# A minibinder against shikimate kinase: design review

The target is shikimate kinase from Bacteroidota, an enzyme of the pathway that supplies aromatic amino acids. The site is mostly helical, with aromatic and aliphatic side chains set among charged ones.

Target sequence: MNKVYLIGFMGVGKSSIGKKLAQELGYNFIDLDDAFEKKYKISIHRFFEKYGEELFRELEYQLLTSTFKISNVVVATGGGTVCYHDAMGQMNLNGLTVYLKMPVGGIVERLKNVQRKRPLITGKNETELLNTIIERLDNRLPYYQMAGITLDVIDIDMTELVERIKKEHNE

Starting binder, 85 residues: NKKIKNKFILFLFILAADYDPEKIRKKIKKKKFSPVARKIIKDFLDEVEKDPDKYGDQLDIDDKELDKVTQADVDALRDIVKEAQ

Folding the sequences together gives this model.
Amino acid sequence: MNKVYLIGFMGVGKSSIGKKLAQELGYNFIDLDDAFEKKYKISIHRFFEKYGEELFRELEYQLLTSTFKISNVVVATGGGTVCYHDAMGQMNLNGLTVYLKMPVGGIVERLKNVQRKRPLITGKNETELLNTIIERLDNRLPYYQMAGITLDVIDIDMTELVERIKKEHNE
Amino acid sequence: NKKIKNKFILFLFILAADYDPEKIRKKIKKKKFSPVARKIIKDFLDEVEKDPDKYGDQLDIDDKELDKVTQADVDALRDIVKEAQ
């Protein structure tokens, strides 16, 4: 029952923020993407290539729902998790959702750094990447905005966040 | 069709991740599957046993064979998943 779901676009720091939050709460931490890759012994990128996004979202949702019975956990979700299978509705029923918001410019900078280390999008210039991010974010924003708490990742007050969560969980 | 193939693969991954391959083989033997479905399931379980840390990445299912999987095959596999839960 005591459960926190972190949602937000790729690159906003859900895993690092989630680990710190879990440590401060005395909770366990699950990164849903890492859990997927560990359970099915394949990277998400490879899974998309071999089996497609639709099947990924089916298995991802199965994995998400397996967390609903776990207590004292912080779960970092994938950037697109919220858009499928009524995931936001179910997470809101089973725990506290926290949207980690980052300005588009910050997201672009984070994804450019990932592209330099691991080219993820071949043939896209910076303008094309920016437009892709804006479009994806616009499509996902209605789901992110269903979160119980919204935080700007630039201005996170971890002590205040921990206190808000403990109050919600009657700790 | 795509829904049949997706459901078949979905149930294979659920079985591989959560259940003992030897017990699954016994359940497979008791169900009616097309010859192509039996081959795919056997190859999948063999890979899980051979390399349990990389089975998802190492598995190579022929798309043309997968196209031959039937709704009856999917239904039989679904029943095994439900029985295992």
């Amino acid at each position: 029952m005591n459960k926190v779901y972190l949602i937000g676009f790729m690159g906003v720091g859900k895993s690092s923020i989630g680990k710190k939050l879990a440590q401060e709460l005395g909770y366990n931490f699950i990164d849903l993407d890492d859990a997927f890759e560990k359970k099915y012994k394949i990277s998400i990128h490879r899974f998309f290539e071999k089996y497609g996004e639709e099947l990924f979202r089916e298995l991802e949702y199965q994995l998400l729902t397996s967390t609903f019975k776990i207590s004292n956990v912080v779960v970092a979700t994938g950037g697109g998790t919220v858009c499928y299978h009524d995931a936001m509705g179910q997470m809101n029923l089973n725990g506290l959702t926290v949207y980690l918001k980052m300005p588009v410019g910050g997201i672009v900078e984070r994804l450019k750094n990932v592209q330099r280390k691991r080219p993820l999008i071949t043939g896209k210039n910076e303008t094309e990447l920016l437009n892709t991010i804006i479009e994806r974010l616009d499509n996902r924003l209605p789901y992110y905005q269903m979160a119980g708490i919204t935080l700007d990742v630039i201005d996170i007050d971890m002590t205040e966040l921990v206190e808000r969560i403990k109050k919600e969980h009657n700790e | 069709n795509k829904k049949i193939k997706n459901k078949f693969i979905l149930f294979l991954f659920i079985l591989a991740a959560d259940y003992d391959p030897e017990k699954i083989r016994k359940k497979i033997k008791k169900k009616k599957f097309s010859p192509v479905a039996r081959k795919i399931i056997k190859d999948f379980l063999d890979e899980v046993e051979k390399d349990p840390d990389k089975y998802g990445d190492q598995l190579d299912i022929d798309d043309k064979e997968l196209d031959k999987v039937t709704q009856a095959d999917v239904d039989a596999l679904r029943d095994i998943v439900k029985e295992a839960q």

The target's Tyr40, Phe47, Tyr51, Leu55 and Leu59 form a hydrophobic patch, bordered by Lys39, Glu54, Glu58 and Gln62. The binder lays its first helix across this patch, while one of its loops runs past target Lys41, Ile42, Arg46 and Lys50.

All structures and binding effects here are computed, and none has been measured. Each mutant is made from the best design so far, called the template.

## The first helix and the contact loop

I14E+A17M+D57N alters both elements. Binder Ile14 grazes target Leu59 and Gln62, and Ala17 rests against target Lys39 and Tyr40. Binder Asp57 makes backbone hydrogen bonds to target Lys41 and Lys50, touches Ile42 and forms a salt bridge with Arg46. Carrying these mutations, the modelled complex appears far less stable than the template. No reliable binding mode emerges, so the cause is unclear, though crowding at position 17 is plausible.

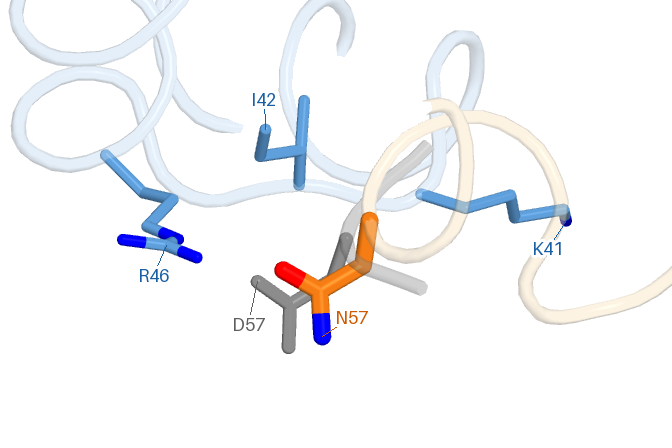
The D57N mutation beside target Lys41, Ile42 and Arg46, with the old side chain gray, the new one orange and the target's residues blue. Throughout, dashed lines are the polar contacts of just the one model drawn; the text follows the consensus of the predictions, so the two can differ.

In I9L+F33Y, binder Ile9 starts against target Tyr51 and Leu55, while Phe33 has no lasting contact. This mutant is predicted to bind better than the template and replaces it. Leu9 touches only Leu55, and Tyr33 stays off the target. New hydrogen bonds join binder Asn6 to target Glu54 and the binder's Gly56 backbone to target Tyr51. Leucine, which branches farther from the backbone, may leave Tyr51 free to meet the loop.

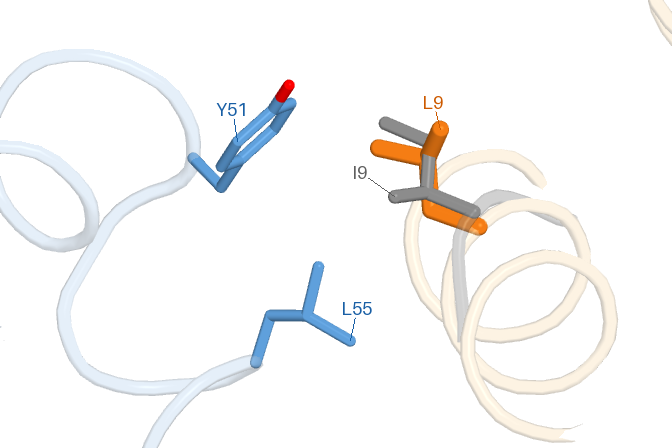
The I9L mutation beside target Tyr51 and Leu55.

K54N+Y55F changes the binder loop, where Lys54 brushes target Lys41, and Tyr55 lies against target Tyr40 and Lys41 while hydrogen bonding to the Lys39 backbone. After these mutations, the binder is expected to hold the target more tightly, and both are kept. Phe55 retains the packing without the hydrogen bond, and Asn54 remains marginal. The ring therefore seems to matter more than its hydroxyl, although the contacts do not explain the gain.

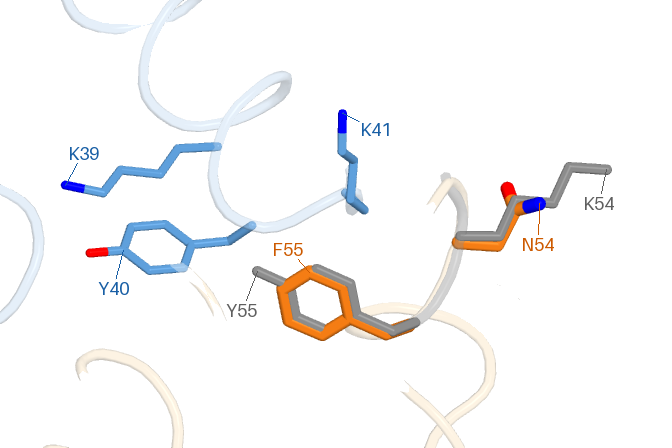
Y55F and K54N beside target Lys39, Tyr40 and Lys41.

## The hydrophobic patch and its Lys39 edge

F13I+Q58Y replaces binder Phe13, which spans target Tyr40, Phe47, Tyr51, Leu55 and Leu59, and Gln58, which skims target Lys50. With both in the sequence, predicted affinity is far lower. Ile13 reaches only Tyr40 and Tyr51, Tyr58 adds little, and the binder loop loses its backbone pairing with target Tyr40 and Lys41. The smaller side chain probably underfills the patch, which may also unsettle the loop.

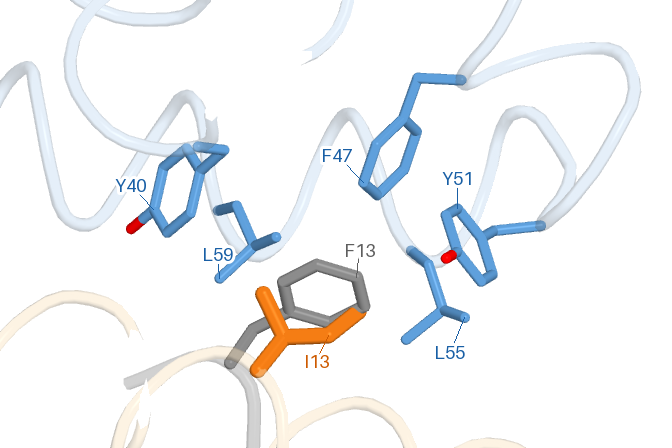
F13I among target Tyr40, Phe47, Tyr51, Leu55 and Leu59.

A17L+F55K changes two binder residues that share target Tyr40, with Ala17 also touching target Lys39 and Phe55 touching Lys41. The computed complex appears much less stable than the template. The binder can no longer be placed with confidence. Leucine may be too bulky, and lysine trades a ring for a positive charge near two target lysines, but neither effect is isolated.

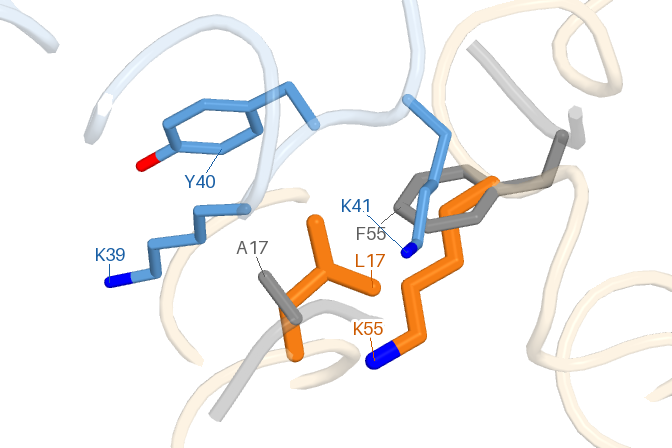
F55K and A17L beside target Lys39, Tyr40 and Lys41.

In L10V+N54Y, binder Leu10 starts against target Leu55, Glu58 and Leu59, and Asn54 just reaches target Lys41. The mutant is predicted to bind far worse than the template. Tyr54 stays peripheral, binder Val10 and Phe13 both lose Leu55, and binder Asp57 loses its backbone bond to Lys41, although binder Lys2 gains a salt bridge to target Glu54. Valine, short and poorly suited to helices, may seat this helix badly.

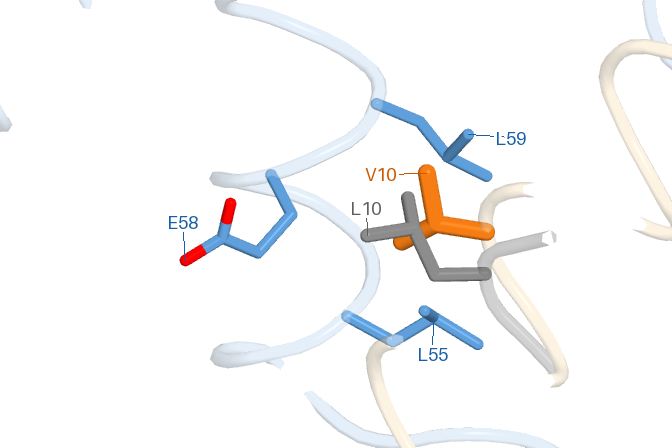
L10V beside target Leu55, Glu58 and Leu59.

I14Q+A17E puts polar groups where binder Ile14 meets target Gln62 and Ala17 meets target Lys39 and Tyr40. The binder is then expected to hold on much more loosely than the template does. Gln14 hydrogen bonds to Gln62, and Glu17 bonds to Tyr40 and pairs with Lys39, but binder Asp18 loses its own bridge to that lysine. The new bridge seems merely to replace the old one, and the added bonds may not repay the cost of shedding water.

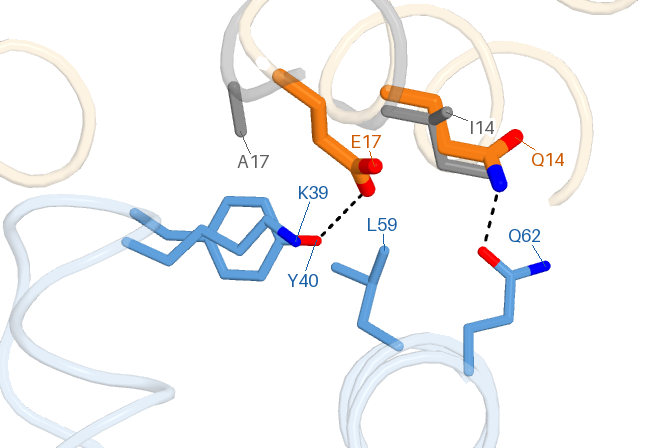
A17E and I14Q beside target Lys39, Tyr40, Leu59 and Gln62.

F13Y+N54A adds a hydroxyl to binder Phe13 in the middle of the patch and trims Asn54 at the fringe of target Lys41. Once these are in place, computed affinity is far lower. Tyr13 hydrogen bonds to target Tyr51 but leaves Phe47 and Leu55, while Ala54 remains marginal. Binder Gly56 loses its bond to Tyr51, and Asp57 comes off target Ile42. The hydroxyl probably shifts the ring and competes with the loop for Tyr51.

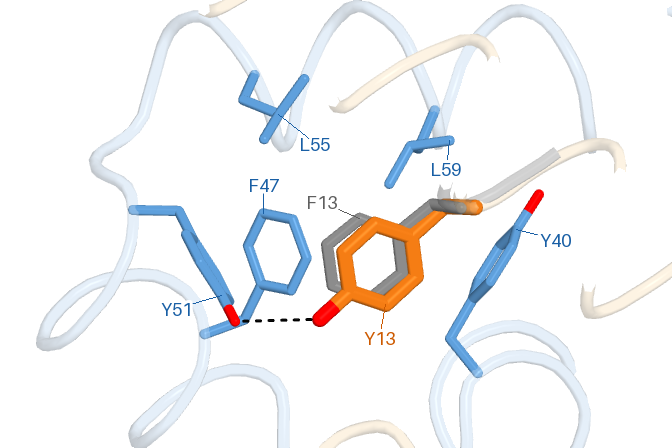
F13Y among target Tyr40, Phe47, Tyr51, Leu55 and Leu59.

## Around target Leu55 and Leu59

L10M+L59F starts from a template still carrying only I9L+F33Y+K54N+Y55F. Binder Leu10 touches target Leu55, Glu58 and Leu59, and the binder's own Leu59 bonds to target Lys50 through its backbone. The modelled complex appears more stable, and this mutant becomes the template. Met10 keeps target Glu58 and Leu59, and Phe59 keeps the backbone bond, while binder Met10 and Phe13 both lack contact with Leu55. Flexible methionine may fit more comfortably, but the contacts show no clear cause.

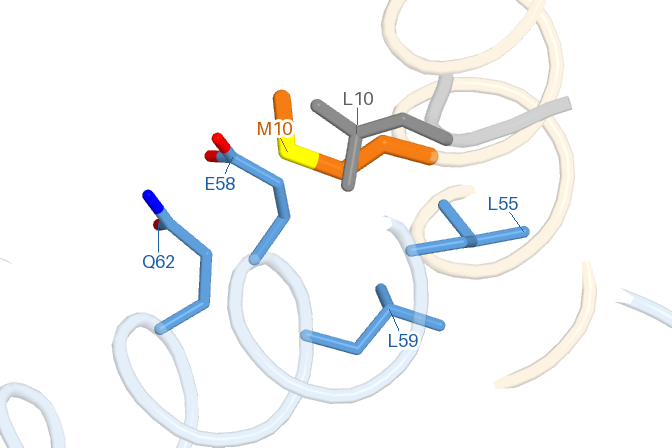
L10M beside target Leu55, Glu58, Leu59 and Gln62.

L9I+I28A reverts binder Leu9, which leans on target Leu55, and shortens Ile28, a second-helix residue with no persistent target contact. The mutant is predicted to bind worse than the template. Ile9 regains target Tyr51, and binder Gly56 loses its bonds to target Tyr40 and Tyr51. Binder Asn6 trades its bond to target Glu54 for contact with Leu55, and the binder's Asp57 backbone gains a bond to target Arg46. This again suggests that isoleucine obstructs the loop, though Ala28 could also weaken the binder's fold.

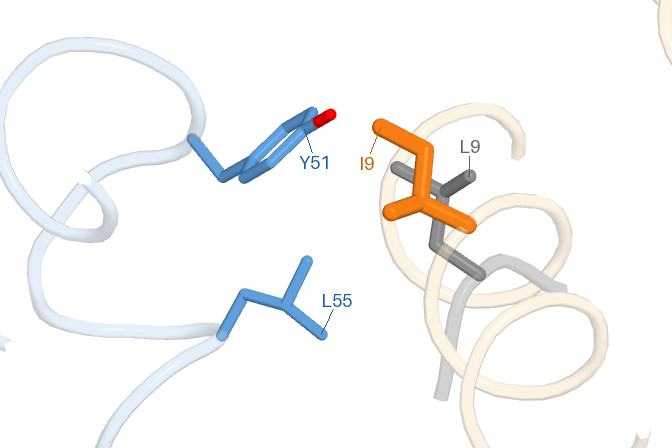
L9I beside target Tyr51 and Leu55.

## Around target Tyr40

E47V+F55W+E65D enlarges binder Phe55, which lies on target Tyr40 and Lys41, and changes Glu47 and Glu65, off the interface in the third and fourth helices. The binder is expected to grip the target more tightly, and all three mutations carry forward. Trp55 keeps the same partners, binder Gly56 gains a backbone bond to Lys41, and Val47 and Asp65 remain unengaged. The broader ring may steady the loop, but the other mutations could contribute indirectly.

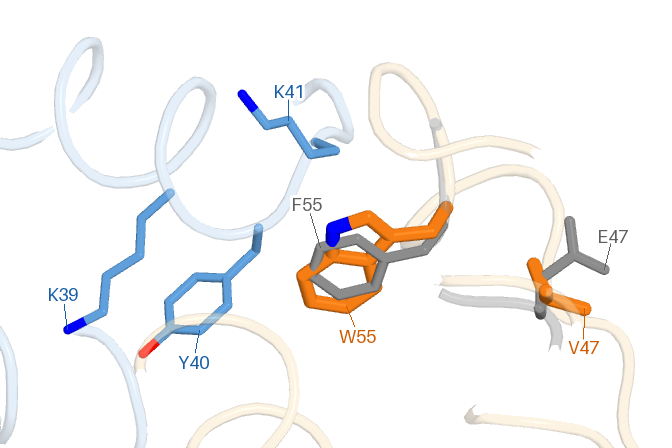
F55W and E47V, shown with target Lys39, Tyr40 and Lys41.

K2D+A17Y reverses the charge of binder Lys2, now paired with target Glu54, and puts a ring where Ala17 meets target Lys39 and Tyr40. With both in the sequence, predicted affinity is lower. Asp2 finds no partner, Tyr17 touches only Lys39, and binder Asp18 loses its bridge to that lysine. Lost charge pairing and excess bulk are both plausible causes.

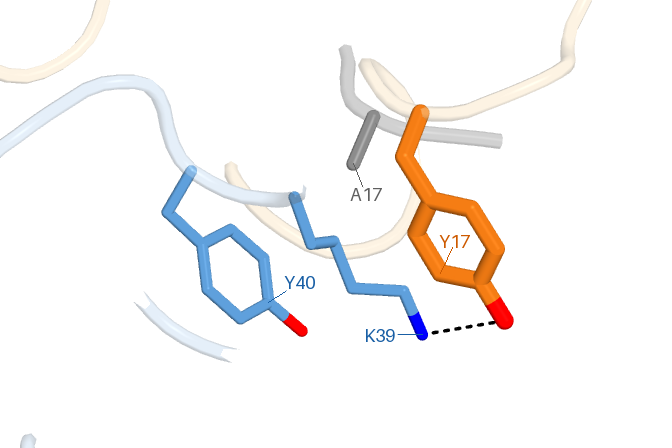
A17Y beside target Lys39 and Tyr40.

## From target Gln62 across to Lys50

In M10Y+F59I, binder Met10 starts on target Glu58 and Leu59, and Phe59 has a backbone bond to target Lys50. The mutant is predicted to bind better and becomes the template. Tyr10 keeps both partners and adds target Gln62, while Ile59 preserves the backbone bond. Binder Phe13 regains target Leu55, and binder Ile14 settles against target Leu59 and Gln62. Broader packing along the helix seems to outweigh a lost salt bridge between binder Lys7 and Glu58.

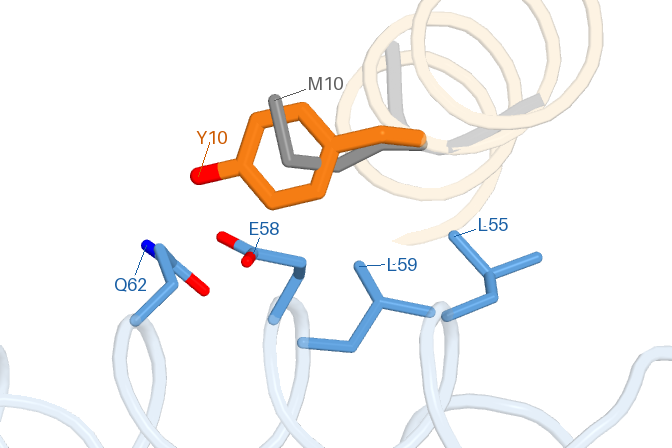
M10Y beside target Leu55, Glu58, Leu59 and Gln62.

L9K+P52T+I59E replaces binder Leu9 on target Leu55, Pro52 at the fringe of target Lys41, and Ile59, whose backbone bonds to target Lys50. The modelled complex appears less stable than the template. All these contacts survive, and Glu59 adds a hydrogen bond to target Tyr51, so they do not explain the decline. Placing charges beside the hydrophobic patch or loosening the loop might.

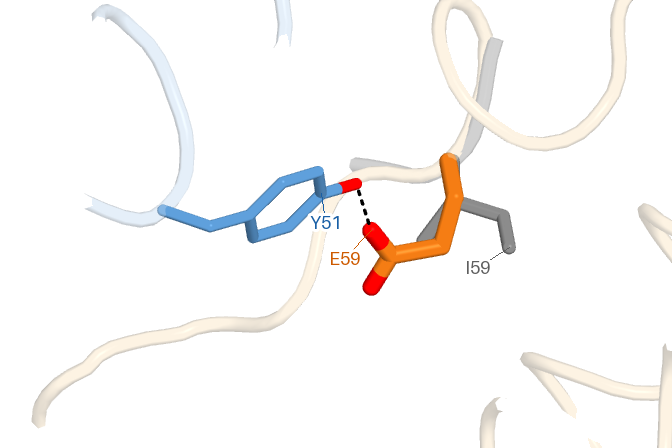
I59E beside target Tyr51.

F13M+D57M changes binder Phe13 on the patch and Asp57 against target Lys41, Ile42, Arg46 and Lys50. The binder is expected to hold on about as tightly as the template, which is retained. Met13 keeps all of the patch except Leu55. Met57 keeps the Lys41 backbone bond and lies against Ile42 and Arg46, without the salt bridge or the Lys50 bond. Methionine seems tolerated at both positions, though opposing effects could cancel.

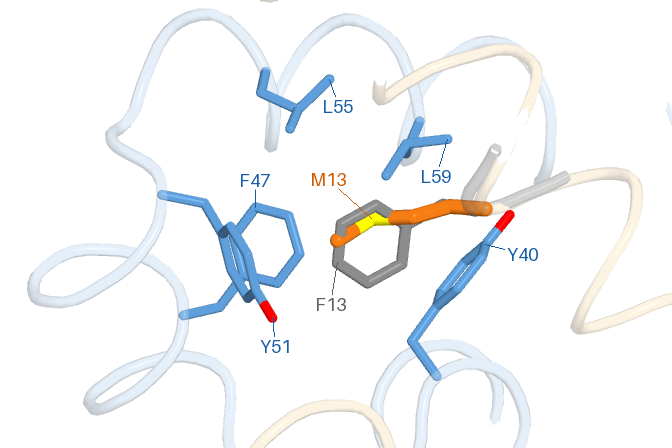
F13M among target Tyr40, Phe47, Tyr51, Leu55 and Leu59.

## The whole interface

The best design carries I9L+L10Y+F33Y+E47V+K54N+Y55W+L59I+E65D. Its interface is confidently modelled, and it is predicted to bind far better than the starting binder.

Final sequence: NKKIKNKFLYFLFILAADYDPEKIRKKIKKKKYSPVARKIIKDFLDVVEKDPDNWGDQIDIDDKDLDKVTQADVDALRDIVKEAQ

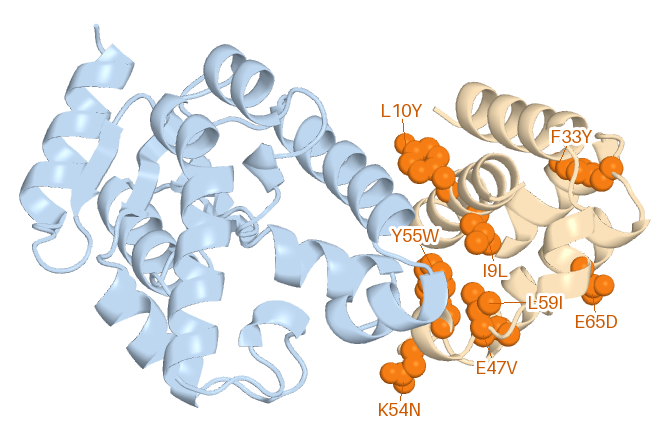
The final complex, with the target pale blue, the binder pale orange and side chains that differ from the start as orange spheres.

Every mutant combines mutations, so preferences at single positions are inferences. On the binder's first helix, the predictions favor leucine at 9, a large side chain such as tyrosine at 10, and isoleucine at 14. Position 13 does best with a nonpolar side chain that reaches target Phe47, either phenylalanine or perhaps methionine. Alanine is favored at 17, with neighboring Asp18 paired to target Lys39.

In the binder loop, the predictions favor an aromatic residue at 55, tryptophan in the best design, and backbone hydrogen bonds from positions 56, 57 and 59 to target Tyr40, Lys41, Lys50 and Tyr51. They disfavor valine at binder position 10, isoleucine or tyrosine at 13, bulk or charge at 17, lysine at 9 or 55, and new polar contacts that come at the expense of packing or the loop's backbone bonds.